The binder covers a mostly helical surface of the bacterial phosphocarrier protein HPr. Two helical stretches and their adjoining loops present leucine, isoleucine, valine and alanine side chains, interspersed with serines and a few charged residues. All structures here are models of the target and binder together, and every binding outcome is predicted from them rather than measured.

Target sequence: MAMAQREIELKNPSGLHARPASLFVAEANKFQSEIFLEAKGKRINAKSILGLLSLAIGQGTVIKIEAEGEDAEQAVTALCDLVASGFGE

Starting design, an 89-residue minibinder: SKSLEELLEEFKEKKEEYKADPNVTNQEAIDFLKEEVDESKDEDKELLGKLAEIAEKILREPSADKLTIMLIMQFLVNLLKKRIAARNG

Backbone model:
């Protein structure tokens, strides 16, 4: 079982509010791996929109994206690219 | 009042209905969730009510859209499946 992880800072003004969070979760759902997001001392399932939004992750927050599965490296890369793109903001 | 199994089937059906509808609104989703909480059995109302309240707050954010609705519906479908499985042991 492959594992991948990477830390990245949210620089977009909204952080992971409704639309950015929706885009993040939708991207995570494209992968077979289990994917987790760690922030603010908590670890949540990155495929859970309610879980993700409960963290109230804003601009400037450093998140850790962790994936476990055959496509783990691709998942982390795609999610980090999405975060780096700024969610179209 | 509706059993968890009846709620699950209604959530699955509504999710497919929303998927096919390019014009579904956040308010429609909010109204559906509140109605299902009202129709649930007393033993399920606390959990479902809390989840509906969180979903409503998310759906009232300015950037919430159909993608947000679809992700909330999928989350709730998955949660109902897990609750039924846990009860059945």
């Amino acid at each position: 079982m492959a594992m991948a992880q990477r830390e990245i800072e949210l620089k977009n003004p909204s952080g992971l509010h409704a639309r950015p969070a929706s885009l993040f979760v939708a991207e995570a759902n494209k992968f077979q791996s289990e994917i987790f997001l760690e922030a603010k001392g908590k670890r949540i399932n990155a495929k859970s929109i309610l879980g993700l939004l409960s963290l109230a992750i804003g601009q400037g927050t450093v998140i850790k994206i962790e994936a476990e599965g055959e496509d783990a490296e691709q998942a982390v890369t795609a999610l980090c690219d999405l975060v780096a793109s700024g969610f179209g903001e | 009042s509706k059993s968890l199994e009846e709620l699950l089937e209604e959530f699955k059906e509504k999710k497919e209905e929303y998927k096919a509808d390019p014009n579904v609104t956040n308010q429609e989703a909010i109204d559906f969730l509140k109605e299902e909480v009202d129709e649930s059995k007393d033993e399920d109302k606390e959990l479902l009510g809390k989840l509906a309240e969180i979903a409503e707050k998310i759906l009232r954010e300015p950037s919430a859209d159909k993608l947000t609705i679809m992700l909330i519906m999928q989350f709730l479908v998955n949660l109902l499946k897990k609750r039924i499985a846990a009860r059945n042991g």

Each mutant is made from the baseline, the best design so far, and is compared with it.

## Mutant 1: Ala58 and Asp63

The binder's Ile58 to Ala, in helix 3, comes with Ser63 to Asp, in the following loop. Computed binding goes up sharply. The starting design has no reliable placement on HPr, whereas the mutant sets Ala58 against target Leu53 and Asp63 against target Arg19. The smaller alanine may let helix 3 sit closer, and aspartate may suit the positive arginine despite the like charge of target Glu89 nearby. Neither mutation is tested alone, and both enter the baseline.

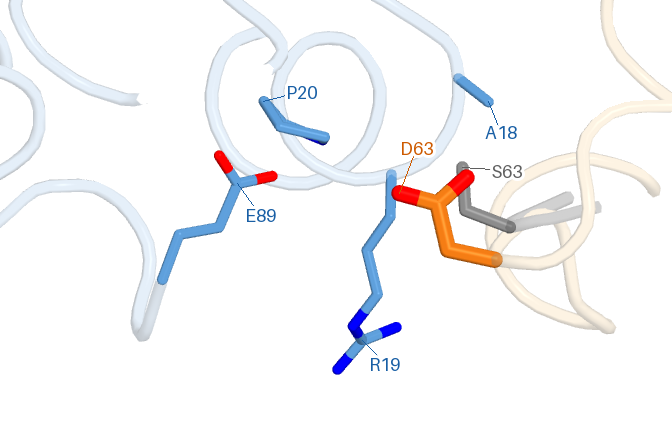
Ser63 to Asp near target Ala18, Arg19, Pro20 and Glu89, with the old side chain gray, the new one orange and target residues blue. Here and below, any dashes link polar atoms that lie close in one sampled model; the discussion ignores those that don't recur across predictions.

## Mutant 2: Phe54 and Val67

With Ile54 to Phe in helix 3 and Leu67 to Val in helix 4, computed binding goes far down. In the baseline, binder Ile54 touches target Leu53, and binder Leu67 lies against target Ser22 and Leu23. The mutant cannot be placed with confidence. Crowding by the ring, the shorter reach of valine, or both could be responsible.

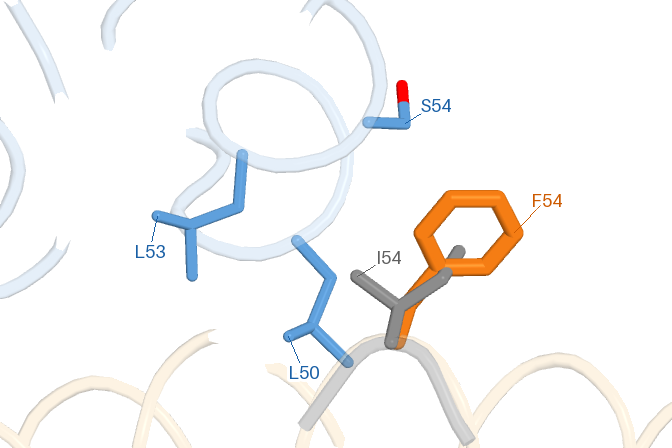
Ile54 to Phe, laid onto the baseline pose beside target Leu50, Leu53 and Ser54.

## Mutant 3: Thr71

Leu71 to Thr, in binder helix 4, sends computed binding down. Leucine spans target Ser22, Val25 and Ile49, while threonine keeps Val25 and Ile49 but no longer reaches Ser22. A shorter, partly polar side chain probably covers this largely nonpolar patch less well.

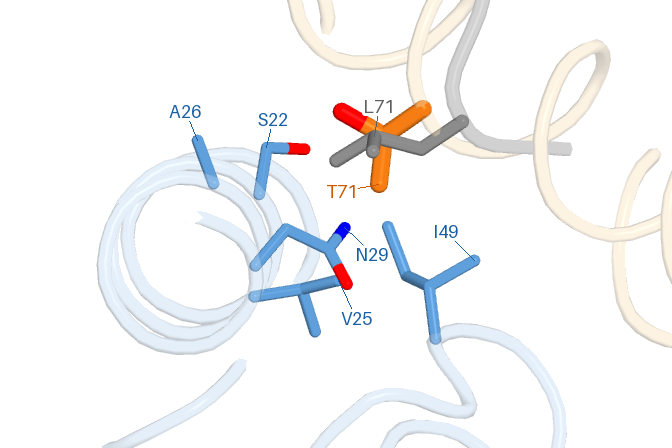
Leu71 to Thr with target Ser22, Val25 and Ile49.

## Mutant 4: Ala71

The same binder position takes Leu71 to Ala, and computed binding goes down steeply. No dependable complex emerges. A lone methyl group is unlikely to bridge target Ser22, Val25 and Ile49 as leucine does, which would fit a larger loss than with threonine.

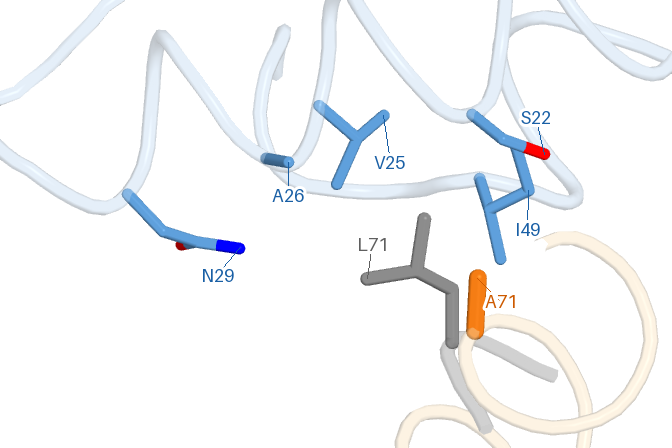
Leu71 to Ala facing target Ser22, Val25 and Ile49.

## Mutant 5: Asn61

After Glu61 to Asn, in the binder loop between helices 3 and 4, computed binding goes down by a wide margin. Glutamate rests on target Ala18 and hydrogen-bonds to its backbone. Asparagine still touches Ala18 but loses the bond, and binder Asp63 also comes away from target Arg19. Glutamate's length and charge may be what hold this loop in place.

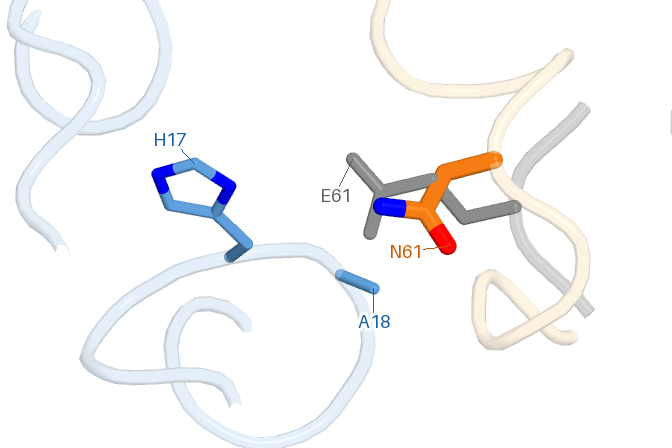
Glu61 to Asn next to target His17 and Ala18.

## Mutant 6: Leu64 and Lys71

Ala64 to Leu in the binder loop is paired with Leu71 to Lys in helix 4. Computed binding goes down heavily, and the binder's placement becomes uncertain. Before the change, Ala64 only grazes target Ala18, while Leu71 sits on target Ser22, Val25 and Ile49. Burying a charge on that patch is a plausible cost, though extra bulk in the loop may also contribute.

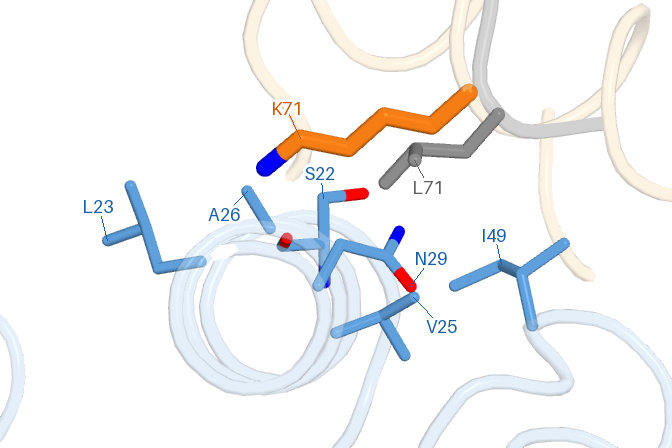
Leu71 to Lys, overlaid on the baseline pose near target Ser22, Val25 and Ile49.

## Mutant 7: Tyr67

Leu67 to Tyr, early in binder helix 4, takes computed binding a long way down. Leucine fits against target Ser22 and Leu23, but the tyrosine mutant has no trustworthy docked position. The large, rigid ring may be hard to accommodate where the two helices meet.

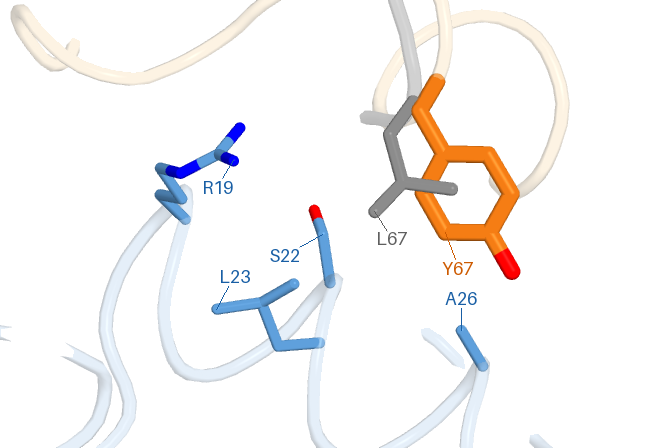
Leu67 to Tyr beside target Arg19, Ser22, Leu23 and Ala26.

## Mutant 8: Ile71

For the binder's Leu71 to Ile, computed binding goes down sharply. Isoleucine retains target Ser22, Val25 and Ile49 and even adds target Ala26, so the contacts do not explain the loss. Branching next to the backbone may suit the helix or the local fit less well, even at the same size.

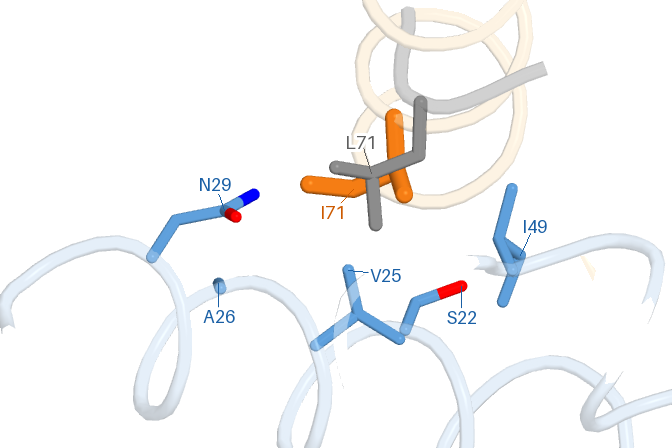
Leu71 to Ile among target Ser22, Val25, Ala26 and Ile49.

## Mutant 9: Lys67 and Leu75

Binder helix 4 receives both Leu67 to Lys and Phe75 to Leu, and computed binding goes far down. In the baseline, Leu67 meets target Ser22 and Leu23, and Phe75 covers target Ser48, Ile49 and Leu50. The mutant yields no convincing bound arrangement. It adds a charge at one packing site and removes a ring at another, and the effects cannot be separated here.

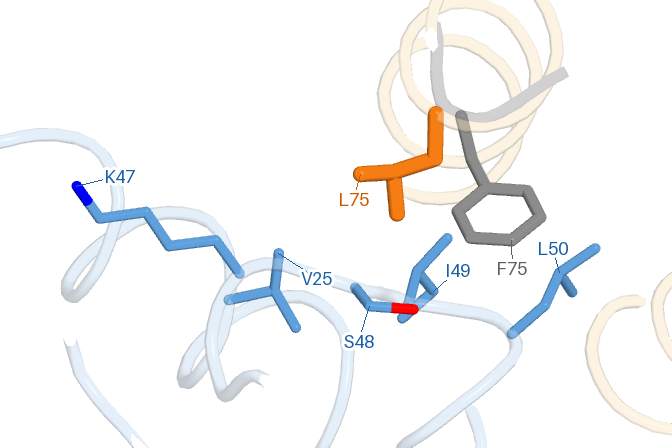
Phe75 to Leu, placed on the baseline pose with target Ser48, Ile49 and Leu50.

## Mutant 10: Leu11

Phe11 to Leu, in binder helix 1, brings computed binding down. Neither side chain makes lasting contact with HPr, so the interface offers no direct explanation. Phenylalanine may help support the binder's own fold.

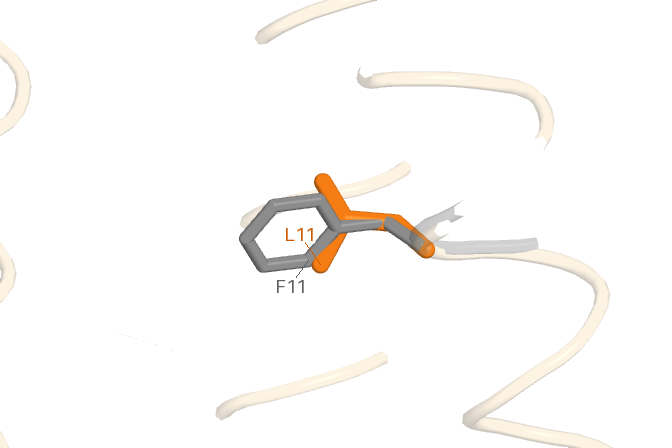
Phe11 to Leu, with no target residue close enough to draw.

## Mutant 11: Val67

With Leu67 to Val alone, computed binding goes down greatly. Where the binder's leucine presses on target Ser22 and Leu23, valine only brushes Ser22, suggesting that it is too short. This mutation suffices for a large loss, which leaves the role of Phe54 in mutant 2 unresolved.

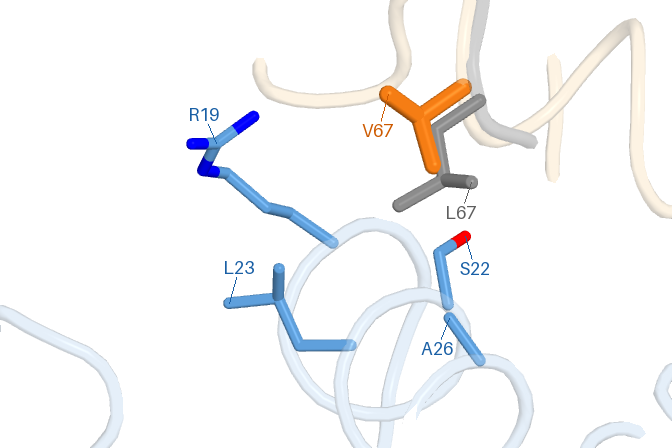
Leu67 to Val opposite target Ser22, Leu23 and Ala26.

## Mutant 12: Tyr63 and Tyr72

Asp63 to Tyr in the binder loop and Ile72 to Tyr in helix 4 together drive computed binding steeply down. Baseline Asp63 lies on target Arg19 near target Glu89, and Ile72 contacts target Ile49 and Leu50. The mutant has no reliable pose. Any relief from repulsion by Glu89 seems outweighed, perhaps by lost attraction to Arg19 or by the bulk of either ring.

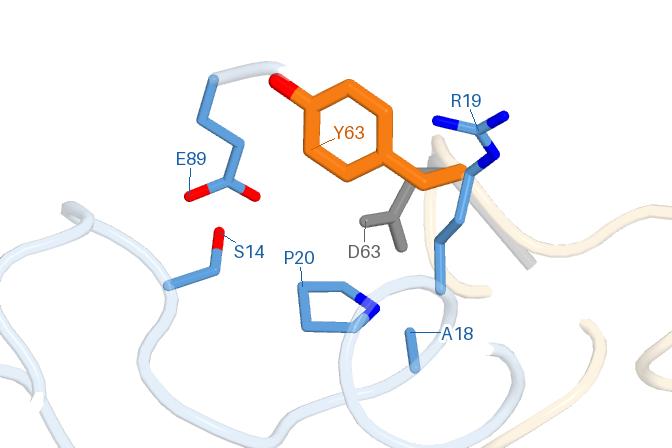
Asp63 to Tyr near target Ala18, Arg19, Pro20 and Glu89.

## Mutant 13: Tyr54

The mutation is Ile54 to Tyr, in binder helix 3, and computed binding goes down by a large amount. Isoleucine makes a nonpolar contact with target Leu53, whereas tyrosine leaves the binder without a well-defined position. The site may lack room for an aromatic ring, a reading also compatible with mutant 2.

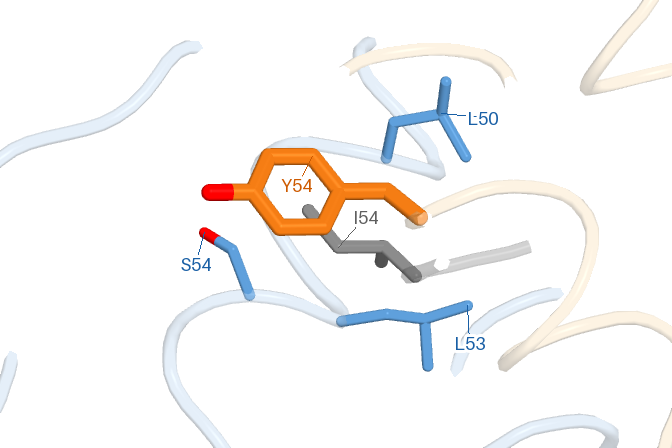
Ile54 to Tyr with target Leu50, Leu53 and Ser54.

## Mutant 14: Arg72

Ile72 to Arg, in binder helix 4, pulls computed binding far down. Isoleucine nestles against target Ile49 and Leu50, and with arginine the modeled complex is unreliable. Those hydrocarbon side chains offer nothing to pair with a charge, which probably makes arginine costly to bury.

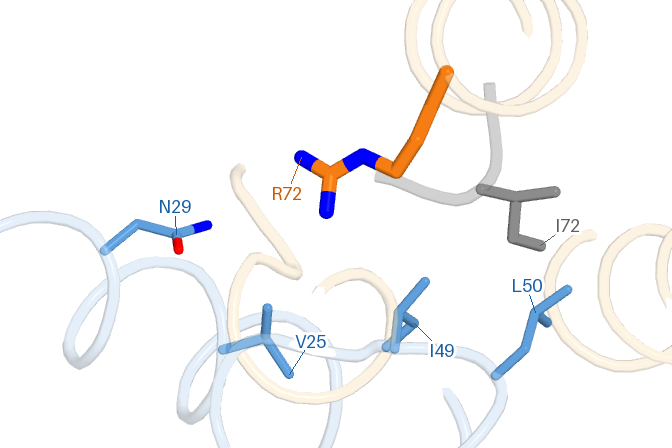
Ile72 to Arg, superimposed on the baseline pose by target Ile49 and Leu50.

## Mutant 15: Gln89

On changing the binder's C-terminal Gly89 to Gln, computed binding goes up. Neither residue touches HPr consistently, and elsewhere binder Leu67 loses its contact with target Leu23. The contacts do not account for the gain. Gln89 joins Ala58 and Asp63 in the baseline.

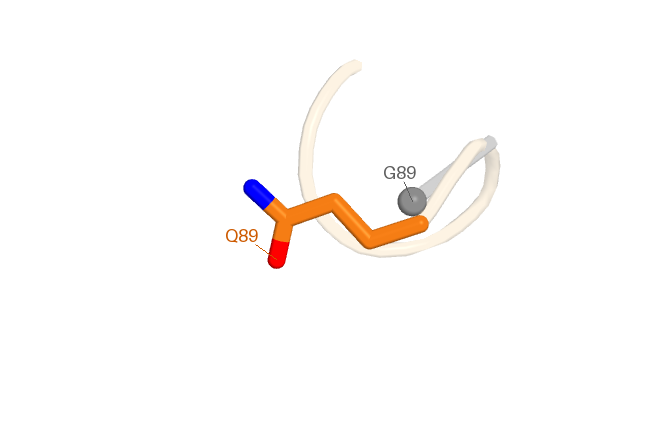
Gly89 to Gln, with no target residue near enough to show.

## Mutant 16: Lys36

Glu36 to Lys reverses a charge in binder helix 2, and computed binding goes up. There is no persistent target contact before or after. A shift in the binder's overall charge or internal ion pairs could matter, but this is conjecture. Lys36 is carried into the baseline.

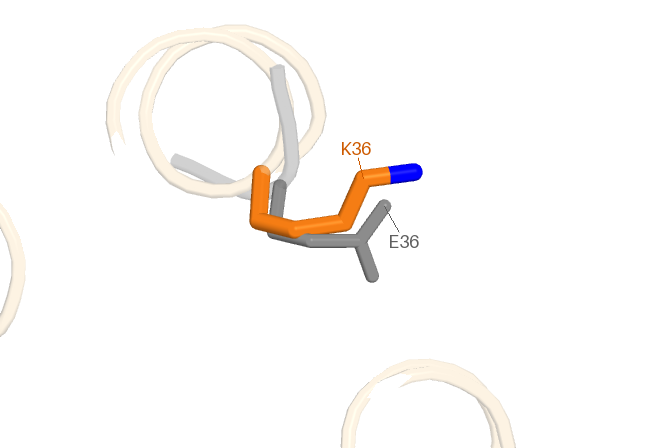
Edit Glu36 to Lys, with no target residue within drawing range.

## Mutant 17: Lys54

With Ile54 to Lys in binder helix 3, computed binding goes down sharply. In the current baseline, isoleucine lies against target Leu53 and Ser54, while lysine only skims target Leu50. Binder Leu51 also loses target Leu50, and binder Ala58 loses target Leu53. The charge appears to loosen the nonpolar face of helix 3, and a new hydrogen bond from binder Asp63 to the backbone of target Arg19 does not compensate.

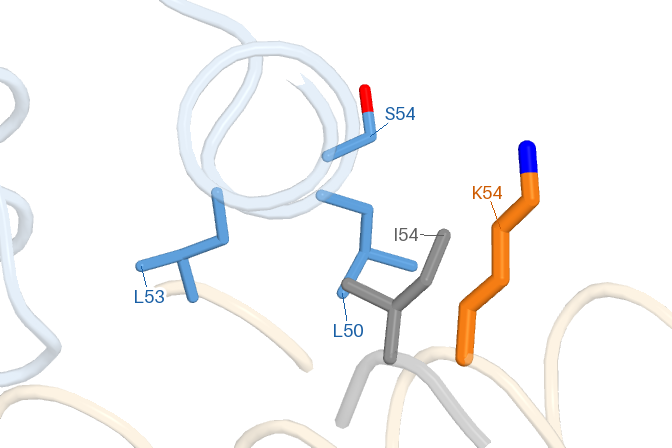
Ile54 to Lys alongside target Leu50, Leu53 and Ser54.

## Mutant 18: Leu75

Phe75 to Leu, now alone in binder helix 4, sends computed binding far down. Both side chains touch target Ser48, Ile49 and Leu50. Elsewhere, binder Ile54 shifts from target Leu53 to Leu50, and binder Asp63 gains a hydrogen bond to the backbone of target Arg19. The broad ring may fill the site more fully and keep the neighboring helix properly seated.

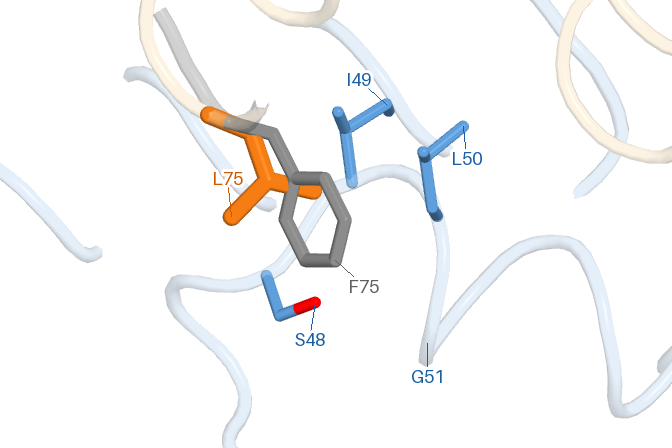
Phe75 to Leu against target Ser48, Ile49, Leu50 and Gly51.

## The best design and what HPr favors

Mutant 16 is the best of the series, with computed binding far above the start. It carries Glu36 to Lys, Ile58 to Ala, Ser63 to Asp and Gly89 to Gln, and its interface is predicted with confidence.

Final sequence: SKSLEELLEEFKEKKEEYKADPNVTNQEAIDFLKEKVDESKDEDKELLGKLAEIAEKALREPDADKLTIMLIMQFLVNLLKKRIAARNQ

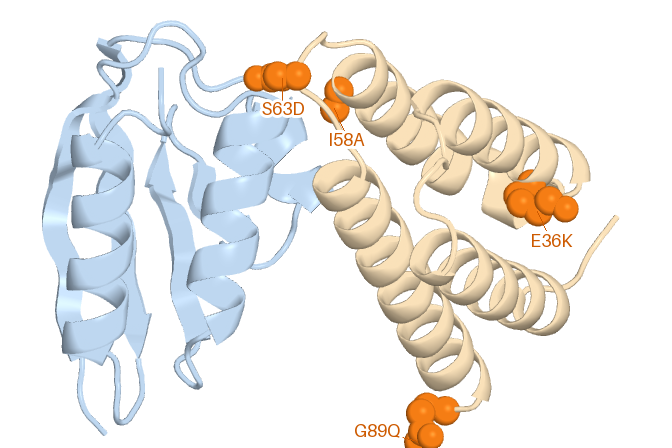
The final complex, with the target pale blue, the binder pale orange and side chains that differ from the start as orange spheres.

The predictions favor closely fitted nonpolar side chains on binder helix 4. In the final model, its Leu67 meets target Ser22 and Ala26, its Leu71 spans target Ser22, Val25 and Ile49, and its Phe75 covers target Ser48, Ile49 and Leu50. Binder Ile72 and Leu76 also gather on target Leu50. From helix 3, binder Leu51 joins them, while binder Ile54 and the small Ala58 lie against target Leu53.

Beside this patch, the models favor a polar edge with an acidic loop. Binder Glu61 hydrogen-bonds to the backbone of target Ala18, and binder Asp63 rests on target Arg19. Binder Asp65 forms a salt bridge with that arginine and binder Thr68 hydrogen-bonds to target Ser22, although these, like binder Leu51 and Leu76, are untested by mutation. Away from the interface, binder Phe11, Lys36 and Gln89 are preferred for reasons the contacts do not reveal.

The predictions argue against positive charge at binder positions 54 and 72, tyrosine at 54 and 67, and smaller side chains at 61, 67, 71 and 75. Being hydrophobic is not enough on this surface: the favored shapes are leucine over valine at 67, leucine over isoleucine at 71, and phenylalanine over leucine at 75.